Refining a nanobody against ribonuclease VapC1

The starting design is a 122-residue nanobody set against a mostly helical surface of ribonuclease VapC1 from Aquifex aeolicus. All structures here are computed, and every verdict on binding is a prediction drawn from the modelled interface, not a measurement.

Target: MNSEKVFVDGNVIVDIFDERRVNHKYSVQAIRILLANKFDLLTSSDLITTVYYVLSKIDKKKALSDIKEVVNILEIIPFGKAEVEKAIELMEGDKNFKDLEDTLQYVLAKKEGCKLILSNDKSFYSPDIEVLTTEEFCERWNTL

Starting binder: EVQLVESGGGVVQPGGSLRLSCAASGFTSDDDFQYWYRQAAGIERELIASIMEGFPSRYVDSVKGRFTISRDNSENTMYLQMNSLRAEDTGLYYCARVVFSEEELLEFREYWGQGTLVTVSS

Modelled complex:
């Protein structure tokens, strides 16, 4: 059994449930590969509400069903003051951390020991945890 | 009804070879994820090899170069060719398949065979 942890950014989750998005097919494929190969998939609690907001603009009832599916499959990382303070500290000390939401996701991924962050945001910064787009993940899986 | 049945296990000396088969019935798609697992006494079941249409086969390090997973879609059968067998390869070998729903994109079912025993001893 794989026990490796992968952090899934909100844009990947939205990709899965919105077939109009350019990365839909890669994001579905990447997540299915990870699930079938017993990776632990994690995301943060604040991303759940953001994903719901985005999907509910298309279809509110479907959006709630989609969130139910996400919560059943992914582990949801809670956070509080300590994690927010760490994210602020990183942004103050390292100019490469430019966005508080992304920095918080990095803090949570690091805390949980994630080995990979999946994000289709090209600007997602991580100094040590590898960040792959869903297309890059699928291509790497093809060559391994 | 869906079913996976392993065969080909047996007793073999170190350095020998065996070929395991996993016959599948009742499945409607070739794009499923297919796996070989093994379980030695006192150890948790471990994934040793995987295959999926369109992706290269994958192996745990302890069997790389010695084991080969393959499949024949016309016979709906998956194989594990095991060469250069070692005593630590002794165990119960299971095939498994993960099948995703077309409608609920993250919903899947996991199917298992009953296992076939491989014993490597002098």
């Amino acid at each position: 059994m794989n026990s490796e942890k992968v952090f899934v950014d909100g844009n990947v989750i939205v990709d899965i449930f919105d077939e109009r998005r350019v990365n839909h097919k890669y994001s579905v494929q990447a997540i299915r590969i990870l699930l079938a190969n017993k990776f632990d998939l994690l995301t943060s609690s604040d991303l759940i509400t953001t994903v719901y907001y985005v999907l509910s603009k298309i279809d509110k009832k479907k959006a709630l069903s989609d969130i139910k599916e996400v919560v059943n499959i992914l582990e949801i990382i809670p956070f509080g003051k300590a994690e927010v303070e760490k994210a602020i500290e990183l942004m103050e000390g390292d100019k490469n951390f430019k966005d508080l939401e992304d920095t918080l996701q990095y803090v949570l991924a690091k805390k949980e020991g994630c080995k990979l962050i999946l994000s289709n945001d090209k600007s997602f910064y991580s100094p040590d945890i590898e960040v792959l787009t869903t297309e890059e993940f699928c291509e790497r899986w093809n060559t391994l | 009804e869906v079913q996976l049945v392993e065969s080909g296990g047996g007793v073999v000396q170190p350095g020998g070879s065996l070929r395991l088969s996993c016959a599948a019935s009742g499945f409607t798609s070739d794009d499923d994820f297919q796996y070989w697992y093994r379980q030695a006494a006192g150890i948790e079941r471990e994934l040793i090899a995987s295959i999926m249409e369109g992706f290269p086969s994958r192996y745990v390090d302890s069997v790389k170069g010695r084991f080969t997973i393959s499949r024949d879609n016309s016979e709906n059968t998956m194989y594990l060719q095991m060469n250069s067998l070692r005593a630590e390869d002794t165990g119960l070998y299971y095939c498994a398949r993960v099948v995703f729903s077309e409608e609920e994109l993250l919903e899947f079912r996991e199917y298992w065979g009953q296992g076939t025993l491989v014993t490597v001893s002098s």

Numbering runs sequentially along each chain, without an antibody scheme. The binder's CDR1 rests on the target helix bearing Arg32, Ile33 and Ala36, and CDR2 reaches target Trp141 and Asn142. CDR3 extends from the same helix to a hydrophobic patch around target Ile16, Phe17 and Ile73. Each variant is made from, and compared with, the best design so far, called the template.

The first variant puts lysine in place of Arg58, a CDR2 residue that hydrogen-bonds to the backbone of target Trp141 and lies against Trp141 and Leu144. Here the change raises predicted binding, and Lys58 enters the template. Lysine keeps the Trp141 interactions without the Leu144 packing, so the contacts do not explain the gain.

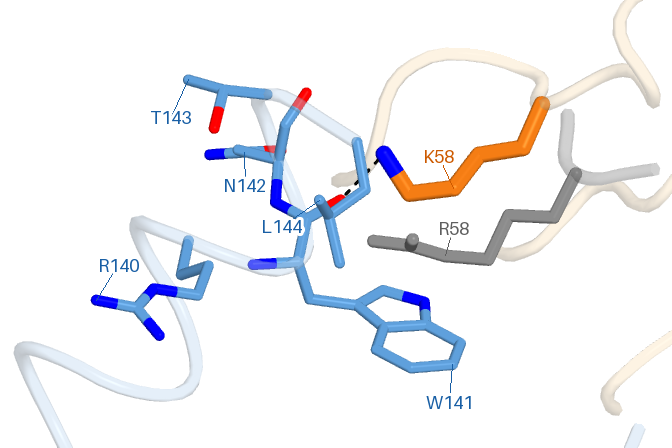
Lysine (orange) in place of Arg58 (gray), with target residues Arg140 to Leu144 in blue. Dashes in these pictures mark polar contacts in a single prediction; the text goes by what most predictions agree on, which may be fewer bonds.

Next come glutamate in place of Phe33, which covers target Arg32, Ile33 and Ala36 from CDR1, and isoleucine in place of Phe108, which meets target Leu35 from CDR3. Carrying both, the nanobody is probably a far weaker binder. It finds no reliable pose. Burying a charge where a ring sat may be costly, though neither change is tested alone.

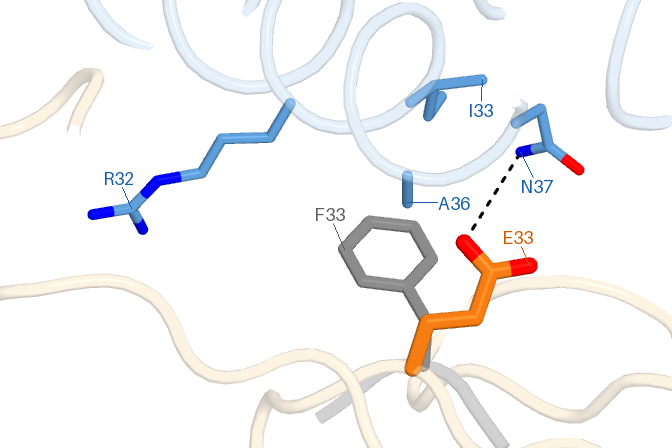
Glutamate in place of Phe33, with target Arg32, Ile33 and Ala36.

Another variant has tyrosine in place of Phe55, arginine in place of Lys58 and glycine in place of Glu104. Phe55 lies among target Gln29, Ile33, Trp141 and Asn142, Lys58 meets target Trp141, and Glu104 grazes target Glu69. Once these are in the sequence, affinity is expected to be about unchanged, so the template stays. Tyr55 hydrogen-bonds to Gln29 and Arg58 regains target Leu144, perhaps offset by contacts lost at target Arg32 and Ile16.

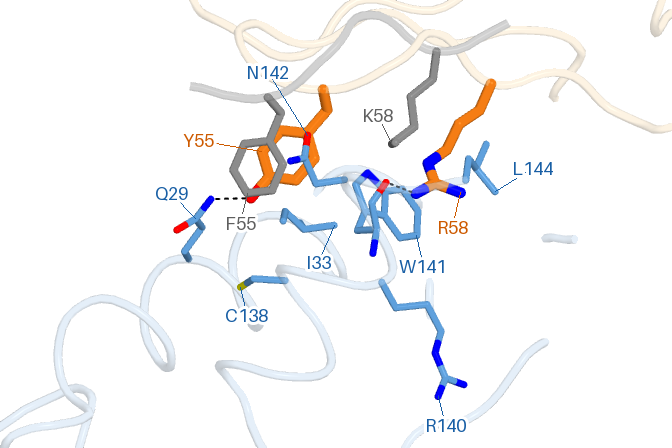
Tyrosine in place of Phe55 and arginine in place of Lys58, with target Gln29, Trp141 and Leu144.

Now arginine goes in place of Phe55, and lysine in place of Leu105, a CDR3 residue touching target Ile16. This variant outperforms the template in predicted binding and replaces it. Arg55 hydrogen-bonds to target Gln29, Asn142 and the Cys138 backbone, while Lys105 lies along target Ile16 and Phe17. Either the polar bonds or the wider packing could account for the gain.

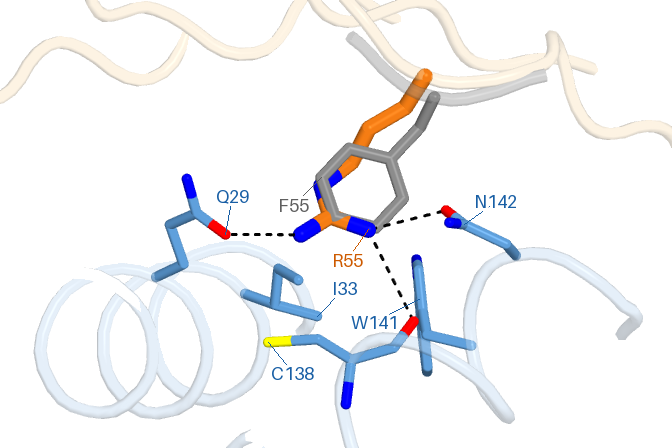
Arginine in place of Phe55, with target Gln29, Cys138 and Asn142.

Tyrosine in place of Phe108 adds a hydroxyl to the ring resting on target Leu35. Here computed binding holds steady, and Phe108 stays. Tyr108 only brushes Leu35, while small packing gains appear in CDR2, so the hydroxyl seems to offer little.

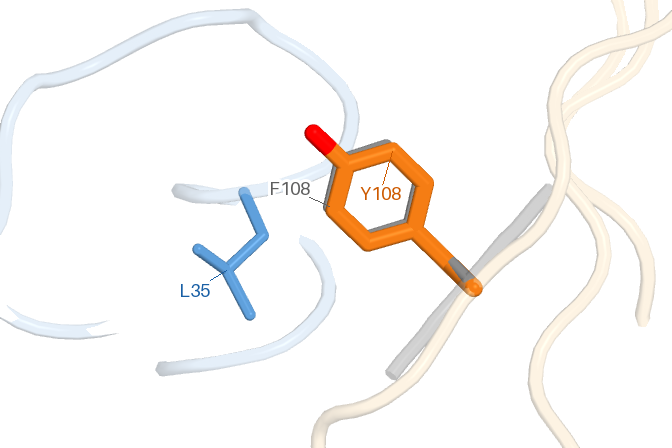
Tyrosine in place of Phe108, with target Leu35.

The next variant combines glutamate in place of Phe33, tryptophan in place of Phe100 and tyrosine in place of Leu106. Both phenylalanines lie on target Arg32 and Ala36, and Leu106 nestles among target Ile16, Phe17, Ile31, Leu35, Val70 and Ile73. Carrying these changes, the binder is predicted to be much weaker. No dependable pose emerges. The added charge, crowding by larger rings, or both may be responsible.

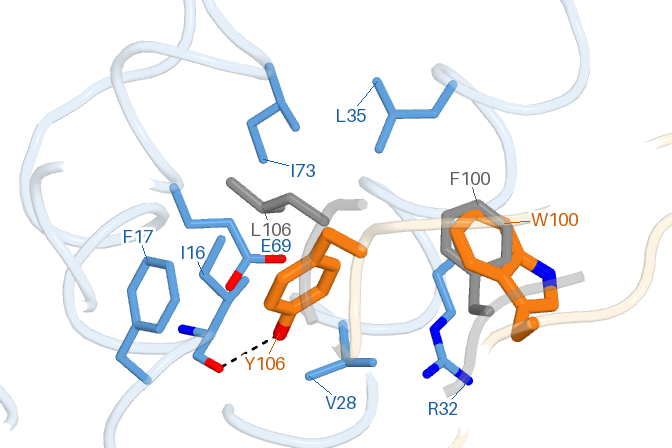
Tyrosine in place of Leu106 and tryptophan in place of Phe100, with target Ile16, Arg32, Leu35 and Ile73.

Leucine in place of Phe100 alters only the CDR3 side chain covering target Arg32, Leu35 and Ala36. Once it is in the sequence, predicted affinity is far lower, and the binder's placement becomes uncertain. Leucine is hydrophobic too, which suggests that this helix face needs the breadth of a flat ring.

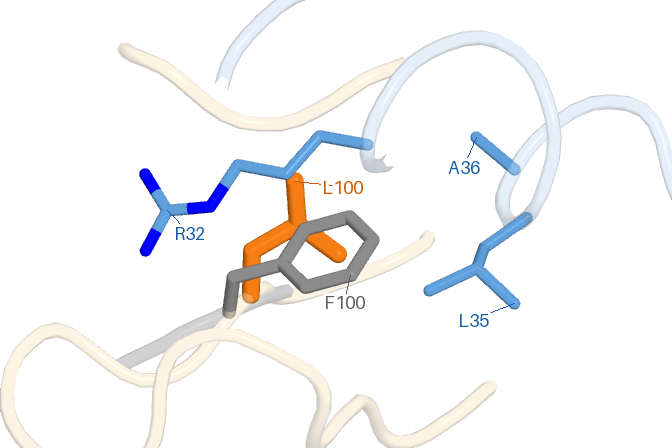
Leucine in place of Phe100, with target Arg32, Leu35 and Ala36.

Glutamate in place of Lys105 reverses the charge of a residue that lies on target Ile16 and Phe17 and bonds through its backbone to target Arg32 and Glu69. This variant falls far below the template in modelled binding. Repulsion from nearby acidic residues is possible, but there is no trustworthy pose to confirm it.

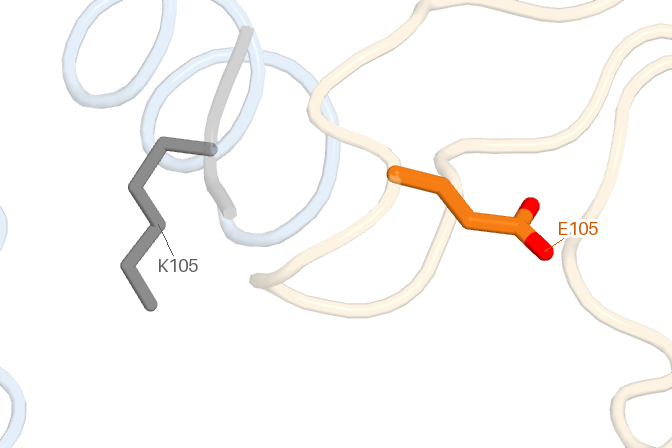
Glutamate in place of Lys105, with the old binder laid onto the new pose.

Next are phenylalanine in place of Met52, a CDR2 residue with no lasting target contact, and isoleucine in place of Leu106 in the hydrophobic patch. Here predicted binding stays level, and neither is kept. Phe52 reaches target Ile33, while Ile106 lets go of target Phe17, Leu35 and Val70. A gain and a loss may cancel, or both may be small.

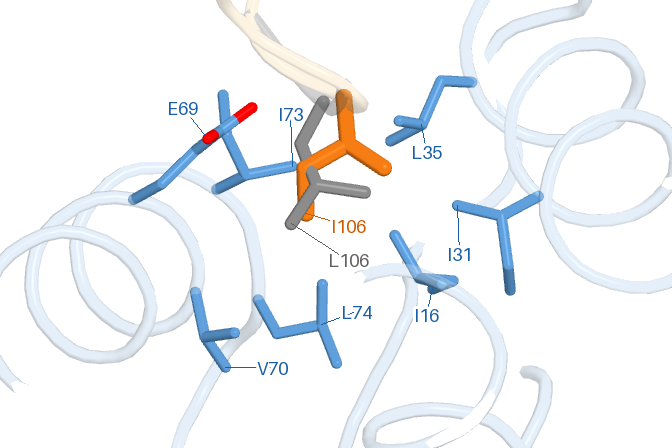
Isoleucine in place of Leu106, with target Ile16, Ile31 and Ile73.

Isoleucine in place of Leu106 returns with proline in place of Lys105, its neighbor on the patch, and isoleucine in place of Phe33 on the target helix. Carrying all three, the nanobody probably binds far more weakly. Ile33 of the binder scarcely reaches the helix, Pro105 loses the backbone bond to target Glu69, and Arg55 loses its bond to target Gln29. Since Ile106 was tolerated before, the missing ring is a plausible cause, though it is not isolated.

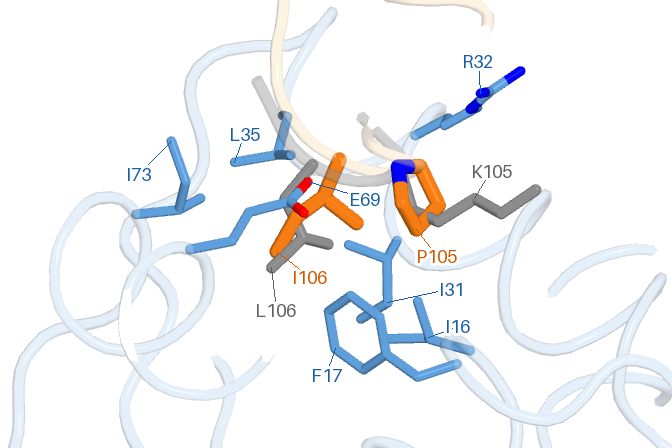
Isoleucine in place of Leu106 and proline in place of Lys105, with target Ile16, Phe17 and Glu69.

Tryptophan in place of Ser101 enlarges a CDR3 residue whose backbone bonds to target Arg32. With it in the sequence, expected affinity is essentially unchanged, and serine stays. The backbone bond persists and the ring finds no partner, so it probably points away from the target.

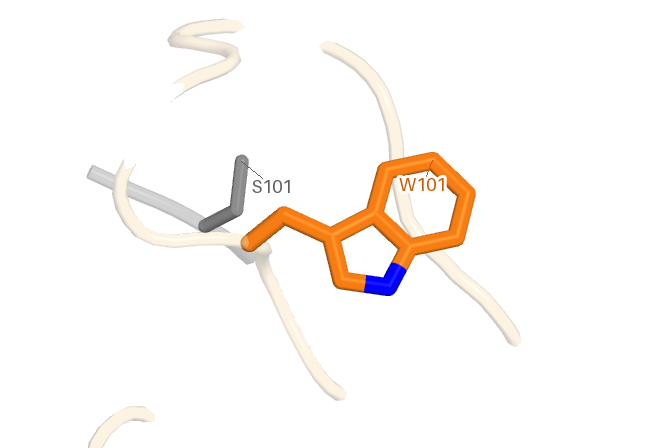
Tryptophan in place of the binder's Ser101.

Another variant puts tyrosine in place of Arg55, which bonds to target Gln29, Cys138 and Asn142, glycine in place of Glu104 at the interface's edge, and proline in place of Lys105 on the patch. It roughly matches the template in predicted binding and is set aside. Tyr55 keeps the Gln29 bond and rests against target Trp141, perhaps balancing CDR3's losses at target Arg32, Leu35 and Glu69.

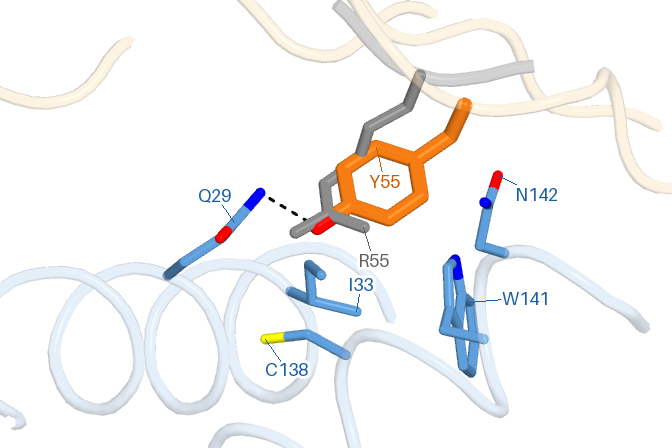
Tyrosine in place of Arg55, with target Gln29, Ile33, Trp141 and Asn142.

Serine in place of Tyr35 shortens a CDR1 residue that leans on target Ala36 and hydrogen-bonds to its backbone. Here the change lowers computed binding. Serine appears too short to reach across, and Arg55 also loses its bonds to target Gln29 and Asn142.

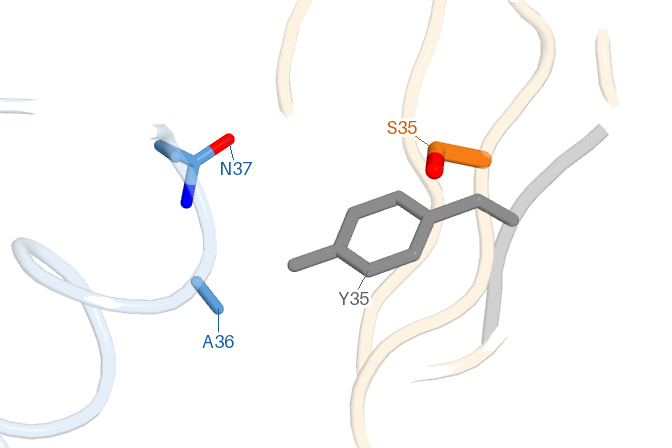
Serine in place of Tyr35, with target Ala36 and Asn37.

Now phenylalanine in place of the unengaged Met52 joins tyrosine in place of Arg55, by target Gln29, and proline in place of Lys105, by target Ile16. Carrying these, the nanobody is probably a stronger binder, and it becomes the template. Both rings settle against target Ile33 and Trp141, while Pro105 retains the packing on target Ile16 and Phe17. The similar variant with Met52 and Gly104 only tied, so the paired rings may work together, although keeping Glu104 could also matter.

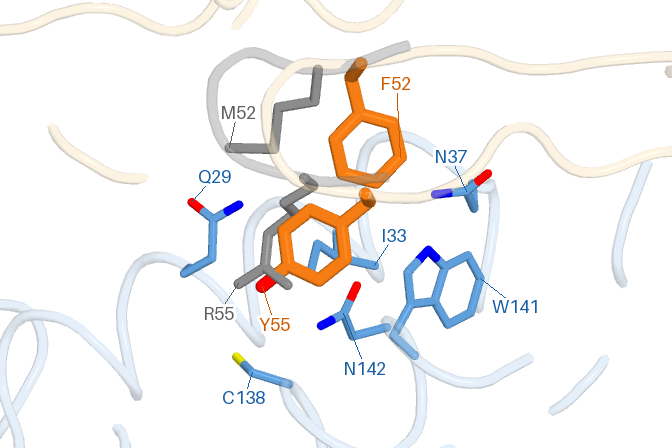
Tyrosine in place of Arg55 and phenylalanine in place of Met52, with target Ile33 and Trp141.

Glutamate in place of Pro105 again changes the residue over target Ile16 and Phe17. Once it is present, predicted affinity is slightly lower, and proline stays. Glu105 keeps that packing, restores the backbone bond to target Glu69 and forms a salt bridge with target Arg32, but it sits near target Glu19. Repulsion may just outweigh the gains. The much larger penalty earlier suggests that the cost depends on the rest of the binder.

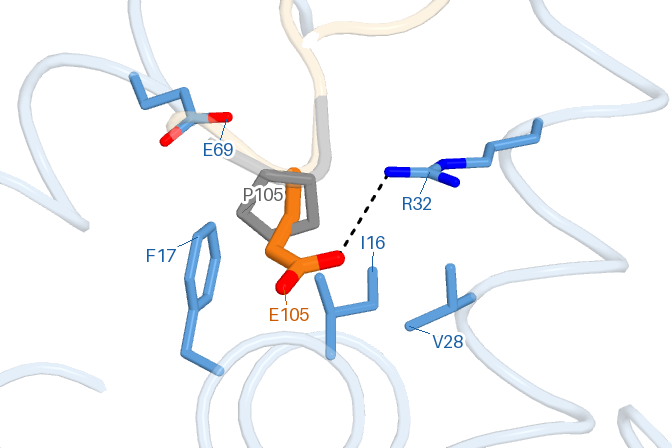
Glutamate in place of Pro105, with target Ile16, Phe17, Arg32 and Glu69.

Threonine in place of Pro56 changes a CDR2 residue resting on target Asn142. This variant beats the template in modelled binding and is carried forward. Thr56 hydrogen-bonds to Asn142 through both backbone and side chain. Proline has no backbone NH, so freeing that group may be what helps.

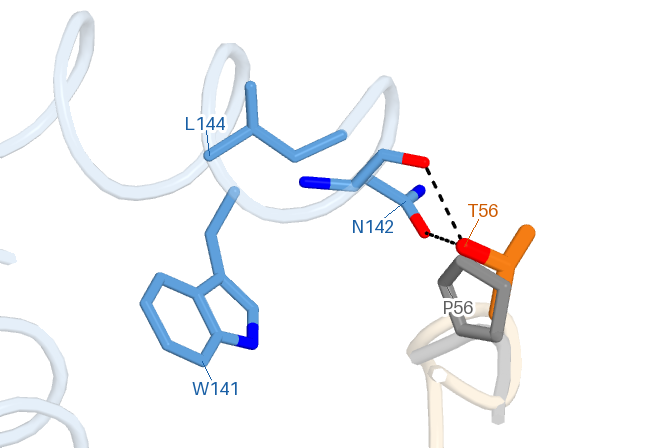
Threonine in place of Pro56, with target Trp141, Asn142 and Leu144.

Alanine in place of Thr56, the partner of target Asn142, comes with glycine in place of Glu104, which skims target Glu69. Here predicted binding holds steady, and the template stands. Ala56 keeps its backbone bond to Asn142, supporting the idea that the backbone matters more than threonine's hydroxyl.

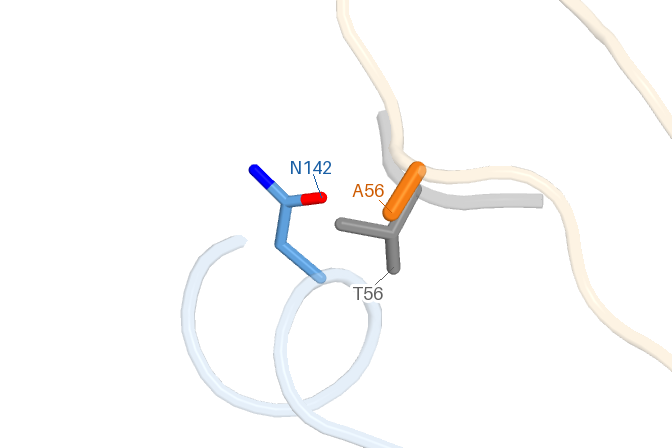
Alanine in place of Thr56, with target Asn142.

A further variant has leucine in place of Gln34, which lacks a stable target contact, leucine in place of Phe52, now only grazing target Gln29, and isoleucine in place of Leu106 on the patch. Carrying these, the binder is expected to be no different from the template, which is retained. Leu34 stays out of contact, Leu52 meets target Ile33 and Ile106 covers much the same patch, so similar hydrophobic shapes seem to suffice.

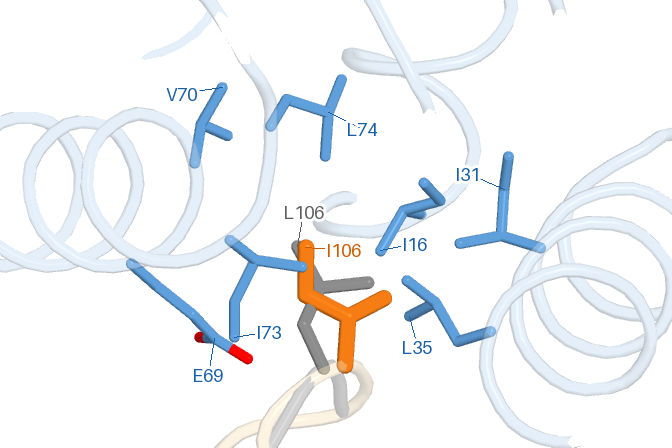
Isoleucine in place of Leu106, with target Ile16, Ile31, Glu69 and Ile73.

The best design carries Phe52, Tyr55, Thr56, Lys58 and Pro105. Its interface is modelled with confidence, and it is predicted to bind far better than the start.

Final binder: EVQLVESGGGVVQPGGSLRLSCAASGFTSDDDFQYWYRQAAGIERELIASIFEGYTSKYVDSVKGRFTISRDNSENTMYLQMNSLRAEDTGLYYCARVVFSEEEPLEFREYWGQGTLVTVSS

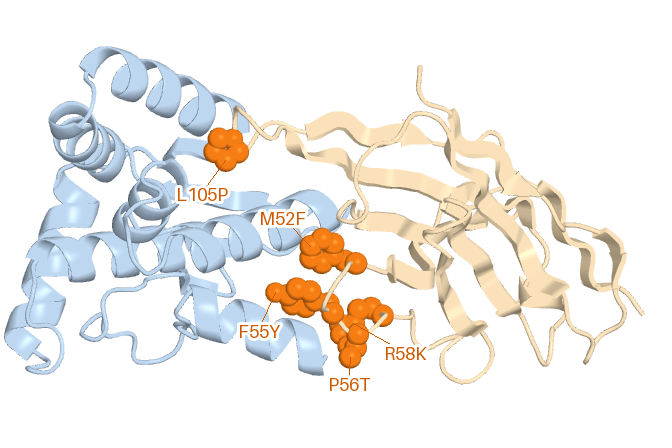
The final complex, with the target pale blue, the binder pale orange and the side chains that differ from the start as orange spheres.

For this target, the predictions favor a binder with aromatic Phe33, Tyr35 and Phe100 against the helix running from target Arg32 to Ala36, and leucine or isoleucine at binder position 106 in the hydrophobic patch. In CDR2 they favor a hydrophobic residue at 52 alongside tyrosine at 55, a residue at 56 whose backbone can bond to target Asn142, and lysine at 58. Proline or lysine suits binder position 105, while 101 and 104 appear tolerant. They argue against glutamate at 105 and against shrinking Tyr35 or Phe100. Every variant that replaces Phe33 also fares far worse, though always in company with other changes.